The target was a group-specific protein from Bacillaceae.

Target sequence: MEINERKEKINLLQMKSKRNTIIKEMKIKDIHLTLDSFLEPQHSYDLFNKIDKPVENKEEFKFGHCKDKAAKELRLLYKKIPKQLQEKEVILFHLNYRETGAIILRLEDIFRDINWIVNFSGYSNGAFDFVVVEPTFNYGICIERFEYWDTFTIWGLFN

Starting minibinder sequence: SEEERERIVEAAKELYRAFQRAIYLLNRLLEEADLDEEEFREALEELKRYYREMKALYENGLISEGTFMKMYNYLLRNGPEYIKALEAD

Backbone model:
Amino acid sequence: MEINERKEKINLLQMKSKRNTIIKEMKIKDIHLTLDSFLEPQHSYDLFNKIDKPVENKEEFKFGHCKDKAAKELRLLYKKIPKQLQEKEVILFHLNYRETGAIILRLEDIFRDINWIVNFSGYSNGAFDFVVVEPTFNYGICIERFEYWDTFTIWGLFN
Amino acid sequence: SEEERERIVEAAKELYRAFQRAIYLLNRLLEEADLDEEEFREALEELKRYYREMKALYENGLISEGTFMKMYNYLLRNGPEYIKALEAD
Repeated sequence: MEINERKEKINLLQMKSKRNTIIKEMKIKDIHLTLDSFLEPQHSYDLFNKIDKPVENKEEFKFGHCKDKAAKELRLLYKKIPKQLQEKEVILFHLNYRETGAIILRLEDIFRDINWIVNFSGYSNGAFDFVVVEPTFNYGICIERFEYWDTFTIWGLFN
Repeated sequence: SEEERERIVEAAKELYRAFQRAIYLLNRLLEEADLDEEEFREALEELKRYYREMKALYENGLISEGTFMKMYNYLLRNGPEYIKALEAD
């Protein structure tokens, strides 16, 4: 067995271990994942770099750095999302998505514990953005943290 | 002025996005069976330029340390193998 093949097997075992940890943490939040809920890591990386927010049907606003404001806006958004969209699958790109793959879950699962999910994603400490998109980018929710203010972007949810 | 500050921040955001795309391209090139060395060199030079420009914004006090570290932490997570080339400048 070549050294590269041995390293690939070690990487796969580490990925599976990290995925299982996430599955356990999500289950505590009543979010039920399996190993099949994770996209392949390279595919996730390719997909993330293809994300394109449409110009039309986009709502965008800025607010000062405040995770309480982000959580409040997500709660308000949840109240407005049509029920049939809440059951649809979305992709969550969390801080370590290149290691585990991005996560397929139901849109409503994002809202089960908002403070937890924005922390899990890496948004709360500024390490990553909050990025949730439908697999073909027809709708999504992004909170991008940058100098002085955060940018809250949503598209396609109310059409 | 507030208008100038917003323009600088938007420029820094575009640098950050371009930096991310350059790292993505470099990583994809390294995975190819036949590495296109000219395309790799050109992408690396662009990565160096974006890094230098963002660092200059920080060193001139136009963006915060936190914003520069956002780019640096992305580099650490997604392209650590390029750090030597970027810091050799």

Every structure and every effect on binding described here was computed, and none was measured in an experiment.

## Candidate 1: Y24S/N27D/T67S

In the starting binder, Y24 on helix 1 lay against target Y45, D46 and N49 and hydrogen-bonded to D46. Binder N27 hydrogen-bonded to target Y45, while T67 on helix 3 met target F146 and E147. Predicted binding was far weaker with Y24S/N27D/T67S, and no reliable pose emerged. Losing the large ring was a plausible cause, though it was not tested alone.

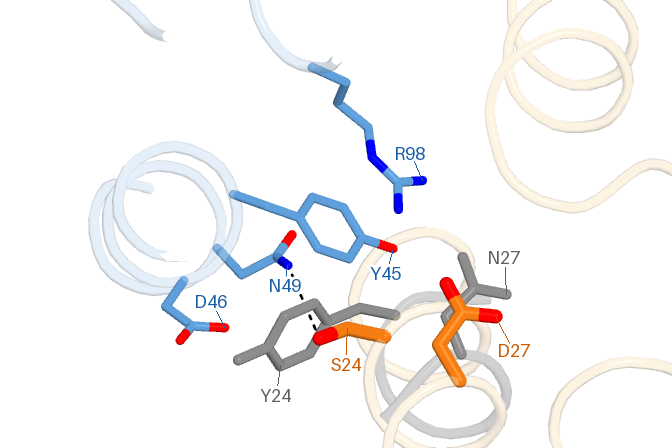
Y24S and N27D beside target Y45, D46 and N49, with old side chains in gray, new ones in orange and target residues in blue. Here and below, any dashes link polar atoms that lie close in one sampled model; some don't hold up in repeat predictions, and the text doesn't count them.

## Candidate 2: Y24F/R77W/N78L

Y24F removed the hydroxyl available to target D46, while R77W/N78L replaced helix 3 residues that touched target L95 and hydrogen-bonded to target R98, respectively. The candidate badly underperformed the starting design in silico and could not be placed with confidence. Hydrophobic bulk apparently did not make up for the lost polar groups.

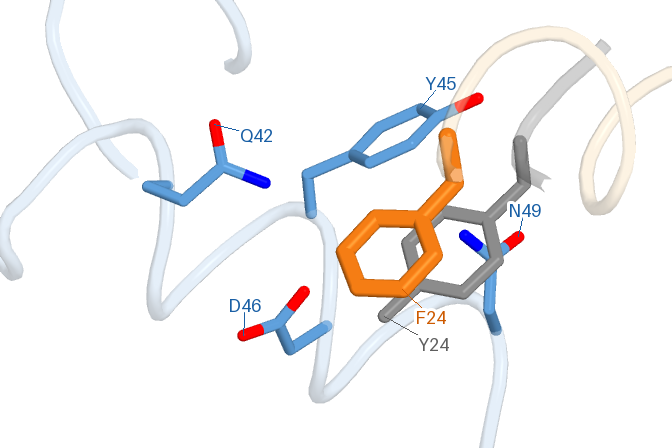
Y24F among target Q42, Y45, D46 and N49.

## Candidate 3: K13F/S64D/Y74I

Binder K13 rested on target F146 and hydrogen-bonded to T151, the binder's loop residue S64 hydrogen-bonded to target E147, and binder Y74 grazed target Y45. K13F/S64D/Y74I was predicted to be very harmful. There was no dependable pose to inspect, but phenylalanine cannot supply lysine's hydrogen bond, and aspartate may have repelled E147.

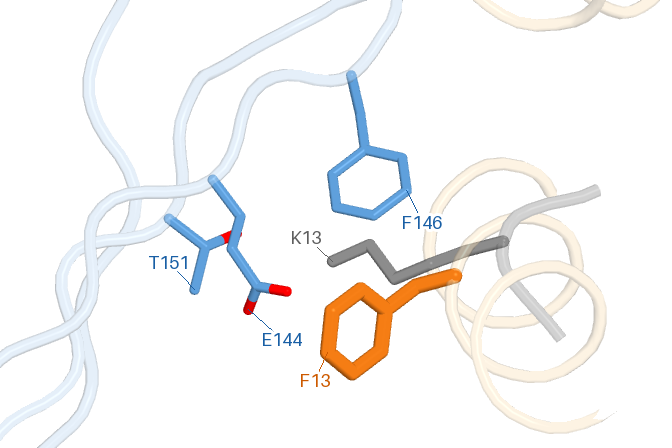
K13F near target E144, F146 and T151.

## Candidate 4: E6D/V9L/R77F

Early in binder helix 1, E6 touched target W149 and V9 nestled against target F146 through W149; binder R77 met target L95. E6D/V9L/R77F underperformed in silico. D6 and F77 found no lasting partner, L9 kept only target E147, and binder K70 left target F146. A new hydrogen bond from binder T67 to the target E147 backbone seemed too little to offset the lost packing.

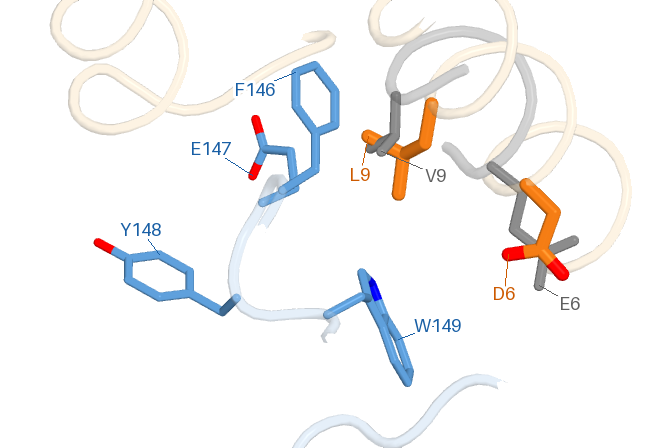
V9L and E6D alongside target F146, E147, Y148 and W149.

## Candidate 5: R5V/Y16F

R5V/Y16F altered helix 1 residues that leaned on target Y148 and F146, respectively. Predicted binding was stronger, and this candidate replaced the starting design as the incumbent. Both new side chains kept their aromatic partners, while binder K70 lost its salt bridge to target D129. Nonpolar groups suit such ring surfaces, but the contacts did not explain the gain.

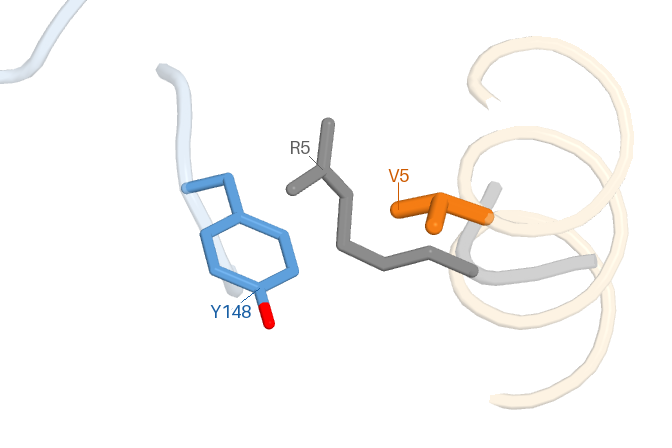
R5V next to target Y148.

## Candidate 6: F16Y/L25K

F16Y restored the hydroxyl on the ring touching target F146, and L25K changed a helix 1 residue with no persistent target contact. The pair was predicted to be harmless but offered no advantage, so the incumbent stayed. Y16 still met F146 and K25 remained unengaged, suggesting that the hydroxyl mattered little.

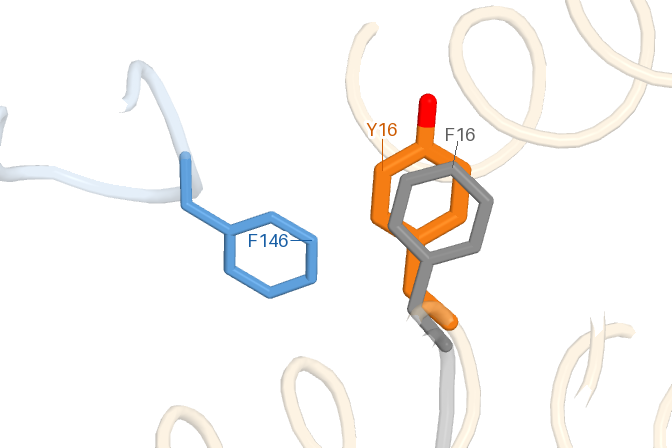
F16Y next to target F146.

## Candidate 7: R17Y/Y24M

On helix 1, binder R17 formed a salt bridge with target E144, and Y24 covered the target helix around D46. With R17Y/Y24M, predicted binding fell steeply and the pose became uncertain. Tyrosine lacks arginine's charge, and methionine lacks tyrosine's ring and hydroxyl, so either loss could have been responsible.

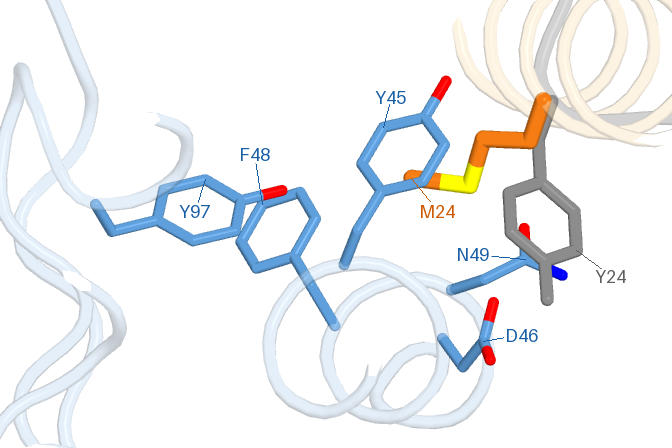
Y24M with target Y45, D46, F48, N49 and Y97.

## Candidate 8: K13E/E31G

K13E reversed the charge of the binder residue touching target F146 and T151, and E31G removed a side chain that only brushed target Q42. Predicted binding was weaker. E13 stayed against F146 but lost the hydrogen bond to T151, and G31 had no stable contact. That lost bond, or an added acid near target E144, may have been the cost, although glycine could also have loosened helix 1.

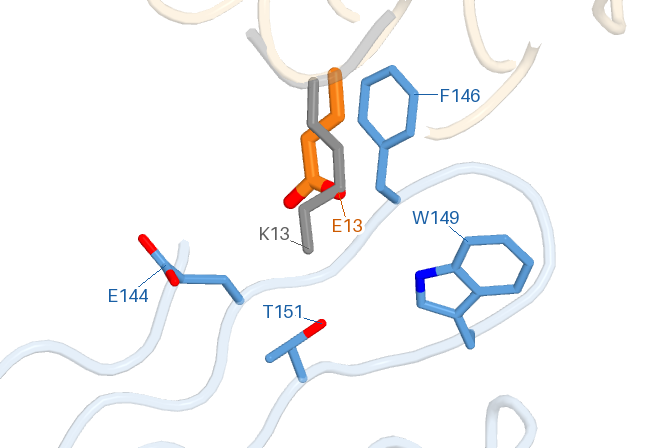
K13E amid target E144, F146, W149 and T151.

## Candidate 9: Q20R/I23L/R28K

Along binder helix 1, Q20 and I23 skimmed target N49 and Y45, respectively, while R28 formed a salt bridge with target D46. Q20R/I23L/R28K outperformed the incumbent in silico and was carried forward with R5V/Y16F. K28 kept the bridge, L23 remained marginal, R20 lightly touched target N49 and D52, and binder K70 regained its bridge to target D129. A positive charge near D52 may have helped, but no change could be credited individually.

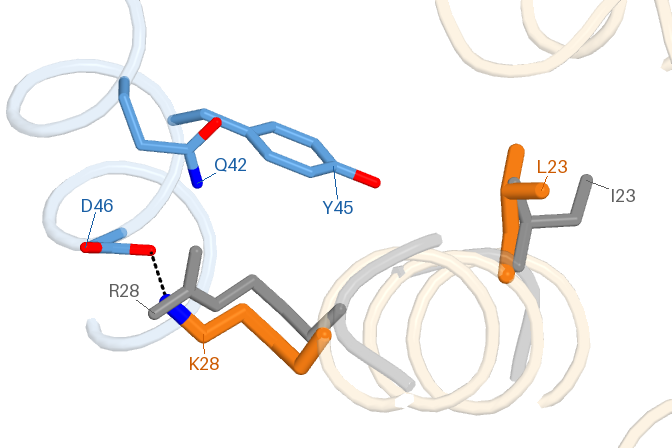
R28K and I23L near target Q42, Y45 and D46.

## Candidate 10: V5L/E10D/R77Y

Binder V5 touched target Y148, E10 paired with target K62, and R77 lay against target L95 while hydrogen-bonding to the backbone of target A127. V5L/E10D/R77Y underperformed by a wide margin in silico. L5 and D10 kept their partners, whereas Y77 shifted to target R98 and E99, and binder K13 gained a salt bridge to target E144. Losing arginine's hold on the target loops was the most visible suspect.

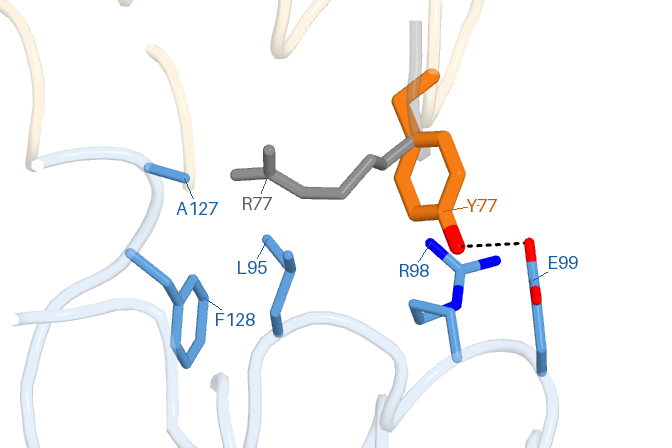
R77Y with target L95, R98, E99, A127 and F128.

## Candidate 11: E10K/A12S/L23M

E10K/A12S/L23M altered the binder's salt-bridge partner for target K62, an alanine against target F146 and a leucine grazing target Y45. The combination was predicted to be strongly harmful. S12 and M23 kept similar contacts, but K10 disengaged and binder R17 lost its bridge to target E144, even as binder V5 reached target W149. Placing a positive charge opposite K62 probably contributed.

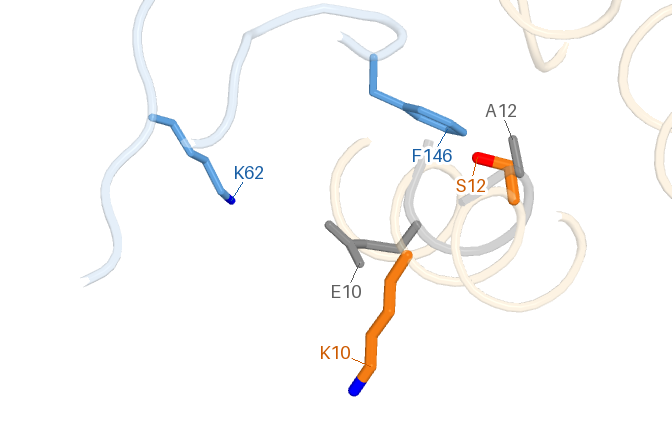
A12S and E10K with target F146 and K62.

## Candidate 12: R21L/S64L/N78A

Binder R21 scarcely reached target D52, whereas binder S64 and N78 hydrogen-bonded to target E147 and R98, respectively. R21L/S64L/N78A left predicted binding much weaker, with no trustworthy pose. Neither leucine nor alanine can form a side-chain hydrogen bond, which likely made them poor partners for those charged residues.

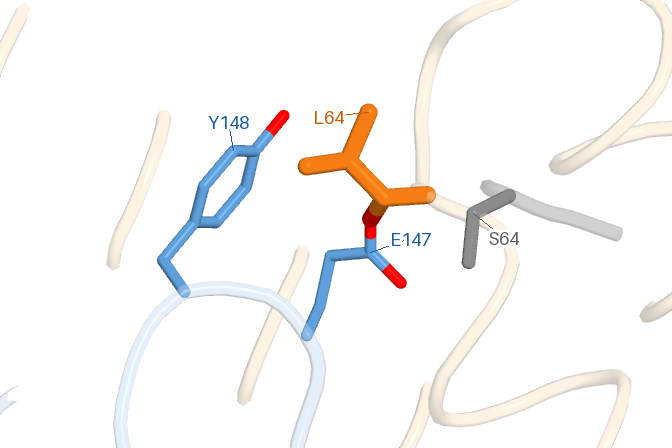
S64L beside target E147 and Y148.

## Candidate 13: V5K/F16Y/N73G

Binder V5 and F16 sat against target Y148 and F146, while N73 on helix 3 had no regular partner. V5K/F16Y/N73G outperformed the incumbent in silico and took its place, retaining Q20R/I23L/R28K. K5 and Y16 kept the same partners, and G73 stayed out of contact. New packing appeared elsewhere, between binder R20 and target F48, binder I63 and target E147, and binder K70 and target F128. The binder may have settled more closely, though which change allowed this was unresolved.

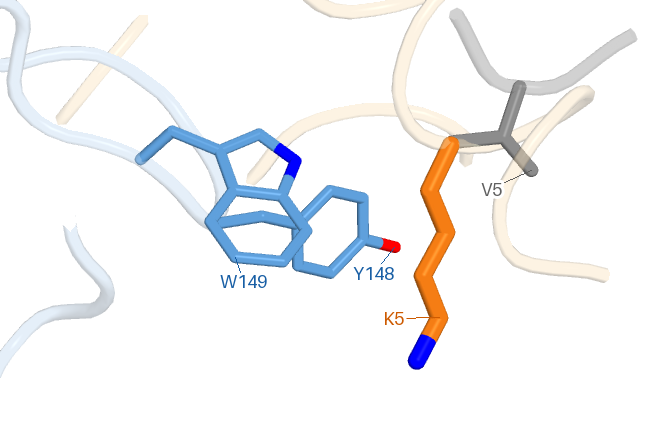
V5K near target Y148 and W149.

## Candidate 14: Y16M/I63H/T67H

Y16M/I63H/T67H changed residues from helix 1, the loop and helix 3 that converged on target F146 and E147, with T67 hydrogen-bonding to the latter. Predicted binding dropped sharply, and no convincing complex emerged. The histidine rings may have crowded this patch, or flexible methionine may have supported F146 less well than an aromatic ring.

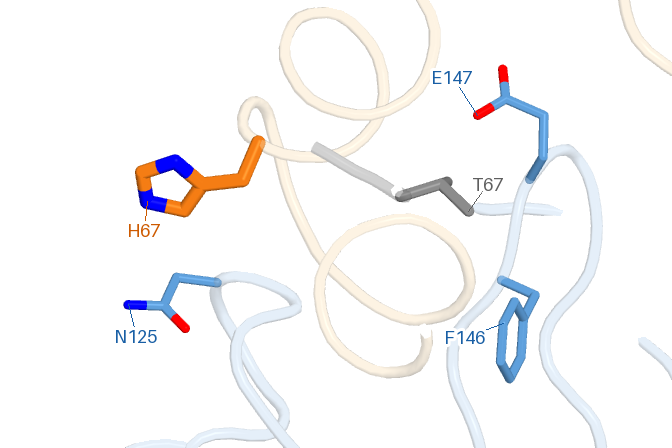
T67H, overlaid on the earlier design's pose, with target N125, F146 and E147.

## Candidate 15: K5L/A12E/Y74F

Binder K5, A12 and Y74 contacted target Y148, F146 and F128, respectively. K5L/A12E/Y74F came out about level in silico and was not adopted. L5 added target W149, F74 added target F48, and E12 hydrogen-bonded to the target E147 backbone. Among other shifts, binder E10 lost its bridge to target K62, and binder K13 its bond to target T151. The gains and losses plausibly cancelled.

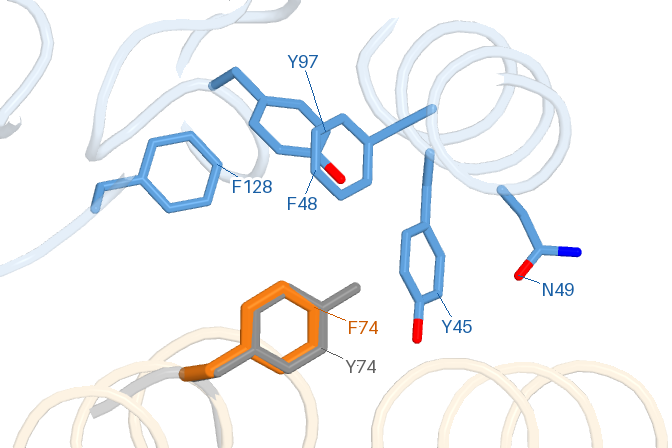
Y74F among target Y45, F48, N49, Y97 and F128.

## Candidate 16: Y24S/Y74K

Y24S/Y74K removed the binder rings lying on the target helix around D46 and on target F128. It greatly underperformed the incumbent in silico, and its placement was unreliable. Serine probably could not fill tyrosine's space, and lysine may have fitted poorly among the target's aromatic residues.

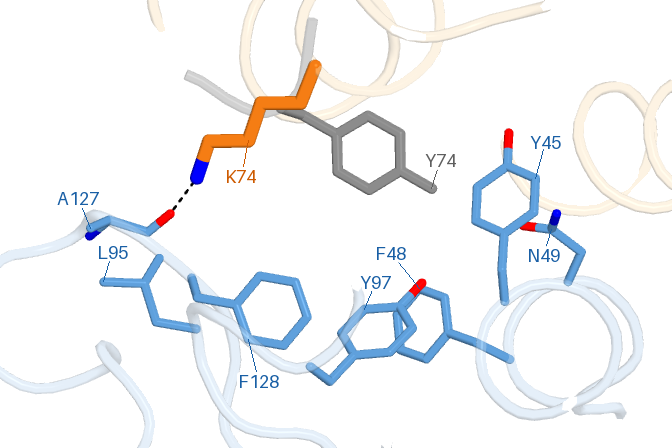
Y74K with nearby target residues including Y45, F48, Y97 and F128.

## Candidate 17: E2D/N27Y/E31Q

Toward the ends of binder helix 1, E2 brushed target W149, while N27 and E31 hydrogen-bonded to target Y45 and Q42. Predicted binding was essentially unchanged by E2D/N27Y/E31Q, and the incumbent remained. D2 and Q31 made only glancing contact, and Y27 lay against Q42 and Y45. The hydrogen bonds were gone, so they were perhaps minor, or the new ring compensated.

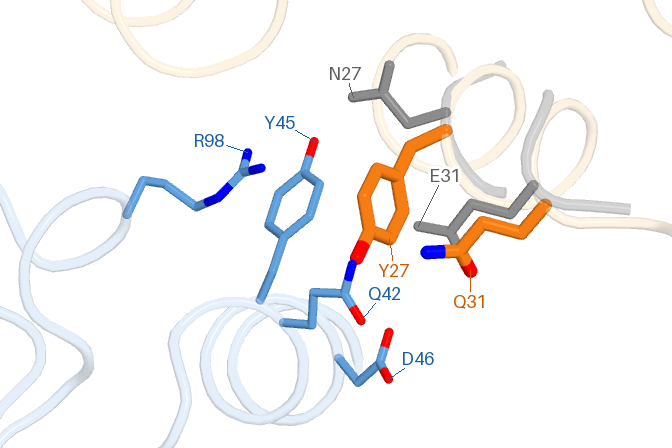
N27Y and E31Q near target Q42, Y45, D46 and R98.

## Candidate 18: Y24R/N78L

Binder Y24 still engaged target Y45, D46 and N49, while binder N78 touched target Y45 and hydrogen-bonded to R98. Y24R/N78L was predicted to be severely harmful and yielded no credible pose. Arginine could in principle pair with D46, but that apparently did not compensate for losing both the ring and the amide.

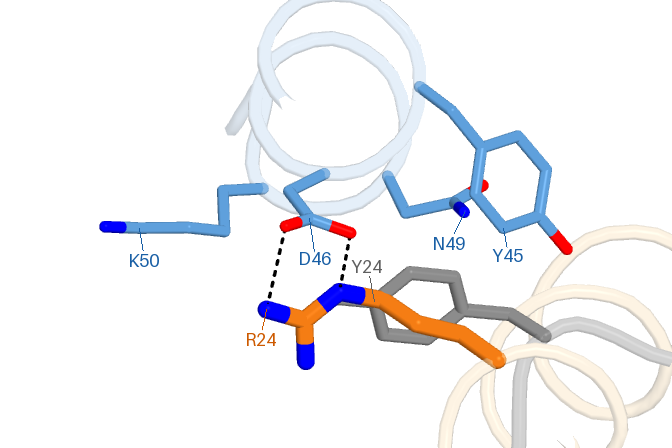
Y24R beside target Y45, D46, N49 and K50.

## The resulting design and what the predictions favored

Candidate 13 was the best overall, with far stronger predicted binding than the start and a confidently modelled interface. Its net changes were R5K/Q20R/I23L/R28K/N73G, position 16 having returned to tyrosine.

Final sequence: SEEEKERIVEAAKELYRAFRRALYLLNKLLEEADLDEEEFREALEELKRYYREMKALYENGLISEGTFMKMYGYLLRNGPEYIKALEAD

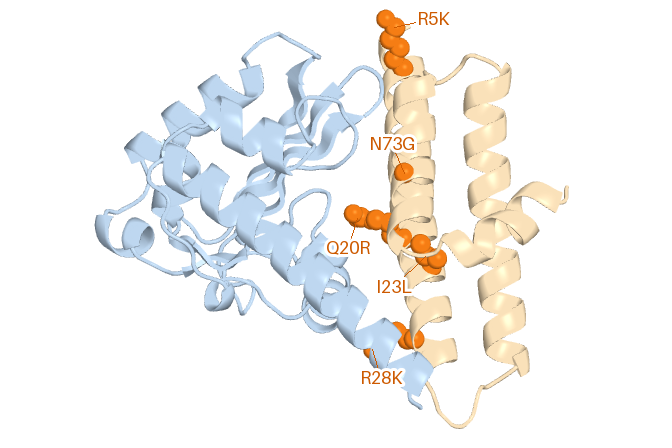
The whole final complex, with the target in pale blue, the binder in pale orange and side chains that differ from the start as orange spheres.

The predictions favored a binder that covered both the target's E144–T151 stretch and its Q42–N49 helix, although changes always came in groups, so each positional preference is an inference. Against the first patch, the favored binder residues were a compact V9, an aromatic ring at 16, and small hydrogen-bonding side chains at 64 and 67. Around them, binder E10, K13 and R17 complemented target K62, T151 and E144. Against the target helix, the predictions favored tyrosine at binder position 24 and a positive residue at 28, both facing target D46. On binder helix 3, they favored K70 by target D129 and F128, a ring at 74 against F128, R77 by target L95, and N78 bonded to target R98.

Binder positions 2, 5, 12, 20, 23, 25, 27, 31 and 73 accepted at least some variation. The clearest thing to avoid was replacing Y24, since every candidate that did so had far weaker predicted binding. The predictions also disfavored combinations that reversed the charge at 10 or 13, put aspartate or leucine at 64, placed an aromatic residue at 77, or made 78 nonpolar.